# Fitting an antibody Fv to a loop-rich site on a DUF2190 protein

A site built largely from loops poses an awkward chemical problem: much of what it offers is backbone and short polar side chains, which water already satisfies. This site, on a DUF2190 domain-containing protein from Paenibacillus, combined a stretch rich in alanine and glycine with lysines, aspartates and an exposed leucine.

Target sequence: MQIVRSGKNADNVPIIVWLAMADSQTIAYGDLIQINGTSRKGEAAVAASTTIVGIAQQAITTTTATAADVIPVAIVRREVVRMAVSQAGTKKTFADTDKYTTAYDLLNKTSIAPDDTTGGMCYVQAYDNTNNTVDVIFADANLANVG

Starting Fv: VH: QVQLVQSGAEVKKPGASVKVSCKASGYTFTEYYISWVRQAPGQGLEWMGVILPSGTTYYAQKLQGRVTMTTDTSTSTAYMELRSLRSDDTAVYYCAREDDNGFDVWGQGTTVTVSS VL: DIQMTQSPSSLSASVGDRVTITCRASEDINIYVSWYQQKPGKAPKLLIYAAKYLQTGVPSRFSGSGSGTDFTLTISSLQPEDFATYYCQQTLGKYTFGQGTKLEIK

The two are predicted to dock like this:
């Protein structure tokens, strides 16, 4: 996944925060990160998340996390993010009628589920049904307040 | 070592319910869909429905109102409950994991026999 | 619901034969077809996805083709272990399977 830059925000750089990571994580560069509600550490984002932070800028694997297990995360608040479109399930594509007003859910840390609007937080801005990607913005209510 | 292990065979009377379990191991359970497929003796495959990580479900129209699919993420287990059983519900019931390629991992199957 | 019609319902062939199984969708389903192999007493096994792509671990003698409404599974040189029933599945919407094709080795 990646933050997509338009002409109107081309001069902006993403805000980077350094997050302590939770136990038992396997994170690749570009994975979507949320805040764990108990440990308050970063973890792979899941469906129906209410604590999304941003996109991992470094890979990490943790078993029992230590204080050294900290990675940079690019905050997605007010950013357009390009995500993969899940090819599983009962809907695999987007149309213009899906844009702007319907909140689609994540499948996982890399993908949007076009057949899931329950607990959705991703608003479609553009899509590519040939390459199975979608450009989304995240609802503010589903973002963690990481400062 | 991705696998799905289902609960054992069941014998039921018409009008009863059955709940089949499907325990996943070897992968991150919350990143994949689980579908249920059944096969009556000597017959083809019939898709029953799917449950998504969010808990969203889609059921085959024929079964709408009689089937409930759930998951327990703490035990990495999917469940399928079929109510108001009839003799034509006698079948082998499979759970299957779905990735972008299709139903790539299947459980071993659970035989449900409905007889009076 | 999208109906999938397979033909033939059964066939017999000899080791080494080229075998073709077809599947027709009741409406345009683009490339959203998978093919499965099922041996007696076993769960189905995914062979082909997105009409033409071979699943990992499936022998290259299996191939798939088609788009729209007409789809084909081909076994280029039949082997004894290919005795099984084959199913197509549409994956565009709420899934439906074809009725199956039973392949018997002479």
């Amino acid at each position: 996944m990646q933050i997509v830059r338009s002409g109107k925000n081309a001069d902006n750089v993403p805000i980077i925060v350094w997050l302590a990571m939770a136990d038992s994580q396997t994170i690749a560069y570009g994975d979507l990160i949320q805040i764990n509600g108990t440990s308050r550490k970063g973890e792979a984002a899941v469906a129906a998340s209410t604590t999304i932070v941003g996109i991992a800028q470094q890979a990490i694997t943790t078993t029992t996390a230590t204080a050294a297990d900290v990675i940079p995360v690019a905050i997605v608040r007010r950013e357009v993010v390009r995500m993969a479109v899940s090819q599983a399930g009962t809907k695999k594509t987007f149309a213009d009628t899906d844009k702007y007003t319907t909140a689609y859910d994540l499948l996982n840390k890399t993908s949007i589920a076009p057949d899931d609007t329950t607990g959705g937080m991703c608003y479609v801005q553009a899509y590519d049904n040939t390459n199975n990607t979608v450009d989304v913005i995240f609802a503010d209510a589903n973002l963690a307040n990481v400062g | 070592q991705v696998q799905l292990v289902q609960s054992g065979a069941e014998v039921k009377k018409p009008g009863a319910s059955v709940k089949v379990s499907c325990k996943a191991s070897g992968y991150t359970f919350t990143e994949y869909y689980i579908s249920w497929v059944r096969q009556a003796p000597g017959q083809g495959l019939e898709w029953m429905g799917v449950i998504l990580p969010s808990g969203t479900t889609y059921y085959a129209q024929k079964l709408q109102g009689r089937v409930t699919m759930t998951t327990d993420t703490s035990t990495s287990t999917a469940y399928m409950e079929l109510r108001s059983l009839r003799s034509d519900d006698t079948a082998v019931y499979y759970c299957a994991r779905e990735d972008d390629n299709g139903f790539d991992v299947w459980g071993q199957g659970t035989t449900v026999t409905v007889s009076s | 619901d999208i109906q999938m019609t397979q033909s033939p319902s059964s066939l017999s062939a000899s080791v080494g034969d080229r075998v073709t199984i077809t599947c027709r969708a009741s409406e345009d389903i683009n490339i959203y077809v998978s093919w499965y192999q099922q041996k007696p007493g076993k769960a189905p096994k995914l062979l082909i996805y997105a009409a033409k792509y071979l699943q990992t671990g499936v022998p290259s003698r299996f191939s798939g083709s088609g788009s729209g409404t007409d789809f084909t599974l081909t076994i280029s040189s039949l082997q004894p272990e290919d005795f099984a029933t084959y199913y197509c599945q549409q994956t565009l919407g709420k899934y439906t399977f074809g009725q199956g094709t039973k392949l018997e080795i002479k």

All structures and binding effects described here were computed, not measured at the bench. Binder residues are marked HC (heavy chain) or LC (light chain) and numbered sequentially along each chain; unmarked residues belong to the target. Each variant was made from, and compared with, the best design so far, called the reference.

## CDR-H3 and the light chain

HC D99P + LC Y32P + LC Y95S was predicted to improve binding. HC Pro99, like the aspartate before it, only grazed the target, and LC Pro32 still lay against Lys92. LC Ser95 gave up the tyrosine's packing and backbone hydrogen bond at Gly89, while HC Asn101 gained a backbone-to-backbone hydrogen bond with Gln87. A smaller residue at LC 95 or a stiffer CDR-H3 may have let the loops settle differently. This variant became the reference.

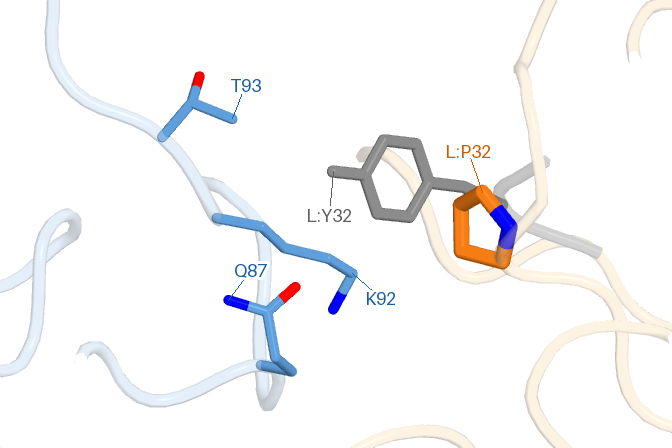
LC Y32P near Gln87, Lys92 and Thr93, with the old side chain gray, the new one orange and target residues blue. The close-ups each come from a single predicted structure, whose polar contacts are dashed; the text goes by what most predictions agree on, which may be fewer bonds.

## The heavy-chain loops around Ala88 and Asp115

Carrying HC Y33I + HC L52W + LC P32Y, the Fv was expected to be a stronger binder than the reference. HC Tyr33 had covered Ala88, Gly89, Leu107 and Asp115, hydrogen-bonding to the last; isoleucine touched only Ala88. HC Trp52 took over that surface and reached Ala113, while keeping the leucine's contacts with Asp115 and Asp116. Shrinking one side chain plausibly made room for the other's broad ring. The restored LC Tyr32 packed on Lys92 and hydrogen-bonded to Gln87, and the HC Glu31 backbone gained a hydrogen bond to Asn108. All three changes were carried forward in the new reference.

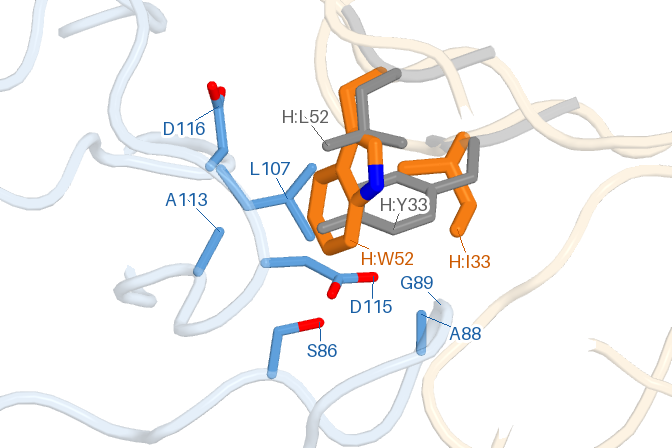
HC L52W and HC Y33I near Ala88, Gly89, Leu107 and Asp115.

Introducing HC I33Y + HC W52F + HC P53A brought a steep decline in predicted binding. No reliable pose emerged, leaving only the old contacts to reason from. The changes returned bulk beside Ala88, shrank the central ring and removed the CDR-H2 proline that rested on Leu107. Tyrosine had fitted beside HC Leu52, but may have crowded a phenylalanine.

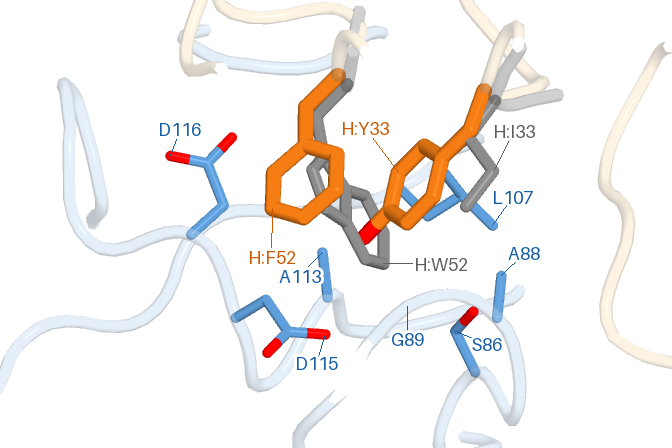
HC W52F and HC I33Y near Ala88, Leu107, Ala113 and Asp115.

HC P53L + HC S54L + HC E98L was predicted to impair binding severely, and the complex could not be modelled with confidence. Besides displacing the proline from Leu107, the leucines replaced HC Ser54, hydrogen-bonded to Asp116, and HC Glu98, hydrogen-bonded to the Gly89 backbone. Hydrocarbon could supply neither bond.

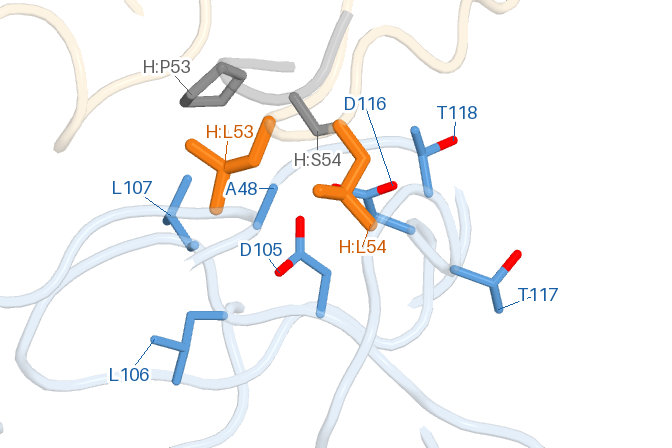
HC S54L and HC P53L laid onto the reference pose near Asp105, Leu107, Asp116 and Thr118.

## CDR-H3 and its neighbors along Gln87 to Gly89

With HC S54W + HC P99R + HC D100Y, the Fv was modelled as a far weaker binder than the reference. Its placement was uncertain. HC Ser54 had fitted against Asp116 and Thr118, HC Pro99 had brushed Ala88, and HC Asp100 had hydrogen-bonded to the Gln87 backbone. Much larger side chains may have been unable to preserve those short-range contacts.

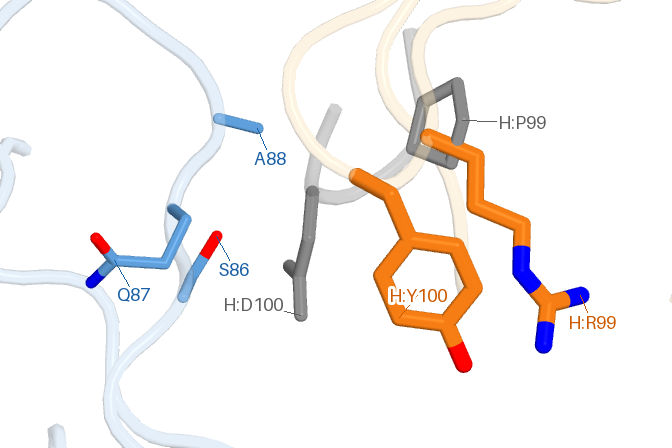
HC D100Y and HC P99R laid onto the reference pose near Ser86, Gln87 and Ala88.

Making HC I33L + HC P99E + HC D100G gave a large drop in predicted binding. Again no dependable pose was found. Leucine altered the shape facing Ala88, and glycine removed the carboxylate that engaged Gln87. Losing a proline while gaining a glycine could also have loosened CDR-H3.

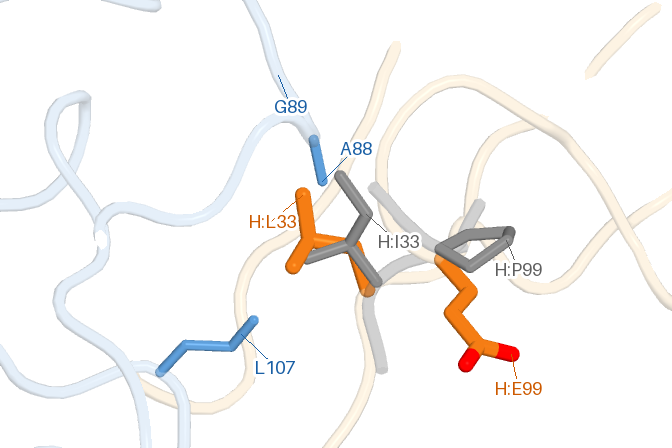
HC I33L and HC P99E near Ala88, Gly89 and Leu107.

HC E98L + HC D100Y + LC T91A was expected to weaken binding greatly, with no trustworthy complex to inspect. LC Thr91 had bonded to Lys92 through its backbone, which alanine could in principle still do. The likelier cost was losing the CDR-H3 carboxylates that held the Gln87 and Gly89 backbone.

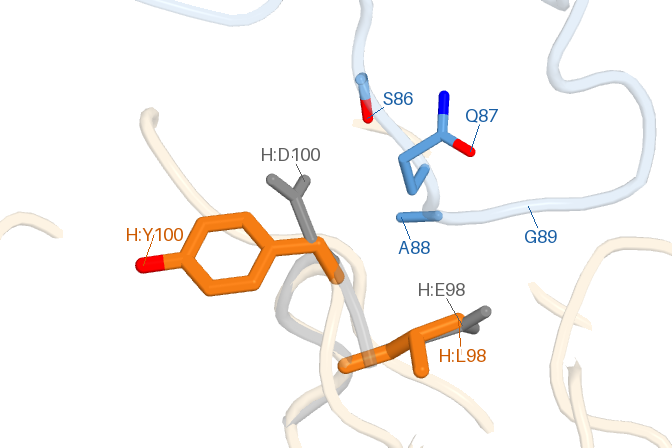
HC D100Y and HC E98L laid onto the reference pose near Gln87, Ala88 and Gly89.

## CDR-H1, CDR-H2 and CDR-L3 from Thr90 to Thr118

Carrying HC W52F + HC Y58D + LC T91V, the Fv was predicted to bind about as well as the reference, which was retained. HC Phe52 kept Leu107, Ala113 and Asp115 but lost Ala88, Gly89 and Asp116. HC Asp58 traded the tyrosine's hold on Asp115 for a hydrogen bond to Thr90, and LC Val91 preserved the backbone bond to Lys92. New packing of HC Trp47 on Thr90 and HC Thr56 on Asp116 may have offset the losses. Phenylalanine alone was therefore unlikely to explain the earlier decline with HC W52F.

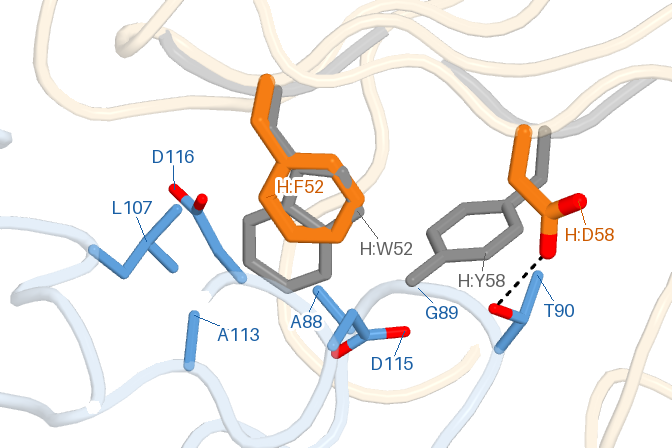
HC W52F and HC Y58D near Thr90, Leu107, Ala113 and Asp115.

Introducing HC S54G + LC T91I + LC G93S produced a sharp fall in predicted binding. The model settled on no convincing arrangement. Glycine removed the hydroxyl that bonded to Asp116, while both light-chain changes added bulk near the target loop, where LC Gly93 had skimmed Gly89 and Thr90. Either effect could have been responsible.

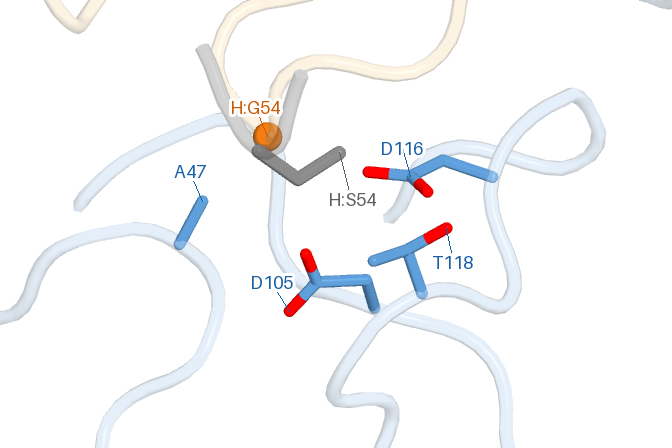
HC S54G laid onto the reference pose near Asp105, Asp116 and Thr118.

HC E31P + HC Y58N + HC P99K was predicted to damage binding badly, and left the pose unresolved. HC Glu31 had packed on Asn108 and bonded to it through the backbone, a geometry proline might have distorted. HC Asn58 lacked the ring that lay on Thr90 and Asp115, and HC Lys99 removed the CDR-H3 proline near Ala88.

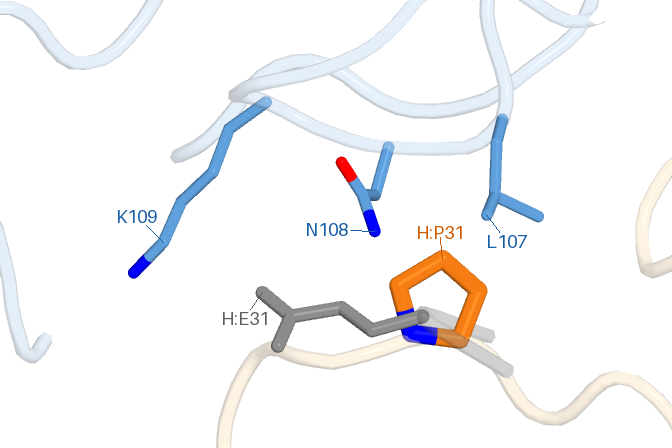
HC E31P laid onto the reference pose near Leu107, Asn108 and Lys109.

With LC S95Y alone, the Fv was expected to be a weaker binder than the reference. Serine had made no lasting contact, whereas tyrosine hydrogen-bonded to the Gly89 backbone and packed on Gly89 and Thr90. Meanwhile HC Trp52 lost Ala88, Leu107 and Ala113. The bulky ring may have shifted the target, though the contacts did not establish a cause. This reversal supported keeping serine despite its lack of direct contact.

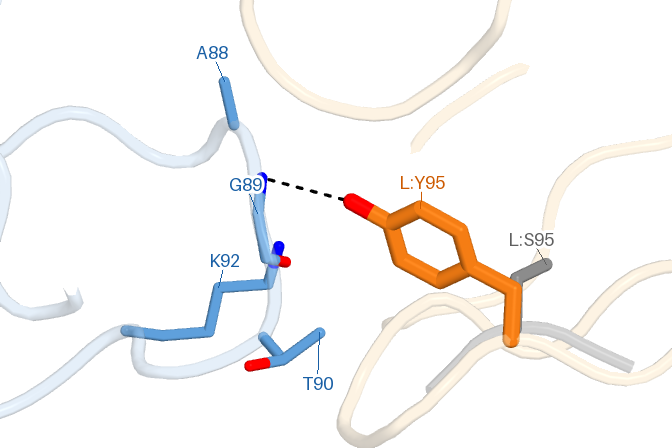
LC S95Y near Ala88, Gly89, Thr90 and Lys92.

Making HC Y58R gave an improvement in predicted binding. Arginine retained the tyrosine's packing on Thr90 and its hydrogen bond to the Asp115 backbone, and added a salt bridge to the Asp115 side chain. A long, positive residue apparently suited this acidic patch. HC Thr56 also gained packing on Asp116. HC Trp52 again lost Ala88, Leu107 and Ala113, so that loss alone could not account for the LC S95Y result. This variant became the reference.

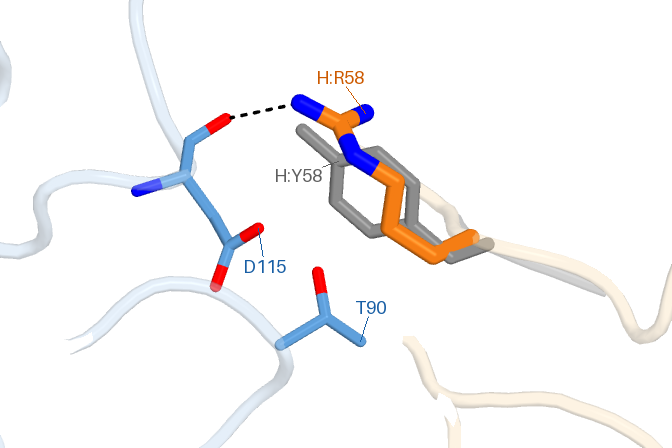
HC Y58R near Thr90 and Asp115.

## The polar contacts at Gln87, Asp116 and Thr118

HC S54I + HC T56N + HC D100L heavily impaired computed binding. No credible pose remained. HC Ser54 and HC Thr56 had both hydrogen-bonded to Asp116, the threonine also to Thr118, and HC Asp100 had held Gln87. Isoleucine and leucine could not replace those polar groups, and asparagine offered a different geometry.

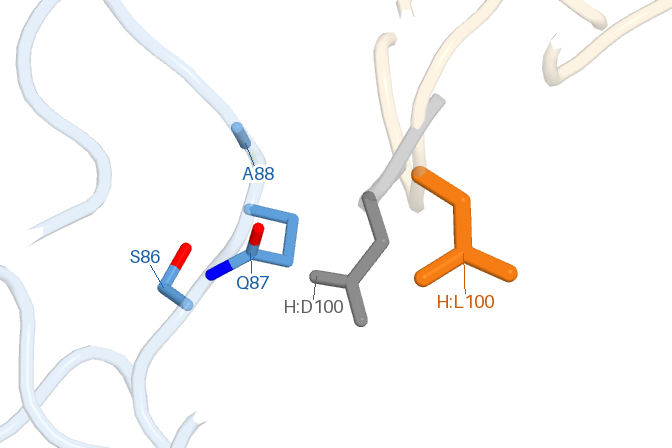
HC D100L laid onto the reference pose near Ser86, Gln87 and Ala88.

Carrying HC W52R + HC P53M + HC T56R, the Fv was predicted to bind less well than the reference. HC Arg52 exchanged the tryptophan's packing on Gly89 for a hydrogen bond to the Ala88 backbone and formed a salt bridge with Asp115, but HC Arg58 lost its own. HC Met53 left Leu107 and merely brushed Ala47. HC Arg56 touched Asp116 and Thr118 without the threonine's hydrogen bonds. The extra positive charge seemed to relocate a salt bridge while other contacts were lost.

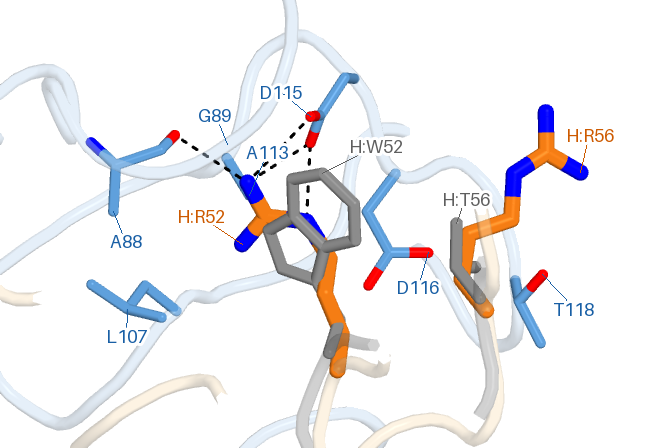
HC W52R and HC T56R near Ala88, Asp115, Asp116 and Thr118.

## What the target asks of a binder

The best design carried HC Y33I + HC L52W + HC Y58R + HC D99P + LC Y95S. It was predicted to bind far better than the starting Fv, with a confidently modelled interface.

Final Fv: VH: QVQLVQSGAEVKKPGASVKVSCKASGYTFTEYIISWVRQAPGQGLEWMGVIWPSGTTRYAQKLQGRVTMTTDTSTSTAYMELRSLRSDDTAVYYCAREPDNGFDVWGQGTTVTVSS VL: DIQMTQSPSSLSASVGDRVTITCRASEDINIYVSWYQQKPGKAPKLLIYAAKYLQTGVPSRFSGSGSGTDFTLTISSLQPEDFATYYCQQTLGKSTFGQGTKLEIK

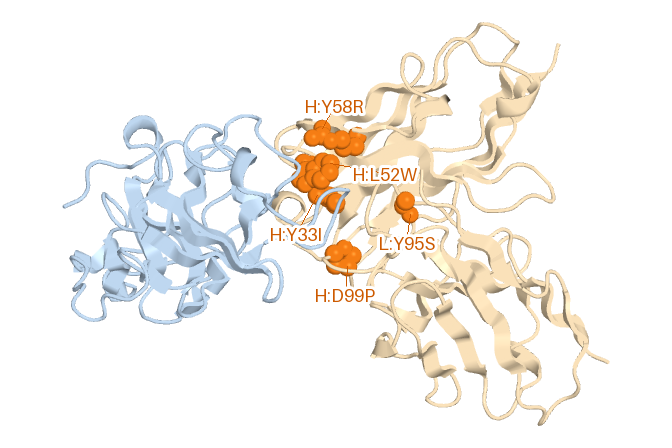
The whole final complex, with the target pale blue, the binder pale orange and side chains that differ from the start as orange spheres.

At the acidic patch, the predictions favored arginine at HC 58 for Asp115 and small hydroxyl residues at HC 54 and HC 56 for Asp116 and Thr118. In the center, they favored an aromatic ring at HC 52, a compact hydrophobe at HC 33 against Ala88, and proline at HC 53 against Leu107.

Along Gln87 to Gly89, the preferred design kept HC Glu98 and HC Asp100 on the target backbone, with HC Pro99 between them. LC Tyr32 and the LC 91 backbone held Lys92, and HC Glu31 held Asn108.

The predictions argued against tyrosine at LC 95, crowding CDR-H2 with arginines, and replacing HC Ser54, HC Glu98 or HC Asp100. Only the preferences for LC Ser95 and HC Arg58 were tested singly; the rest were inferred from contacts and combined changes.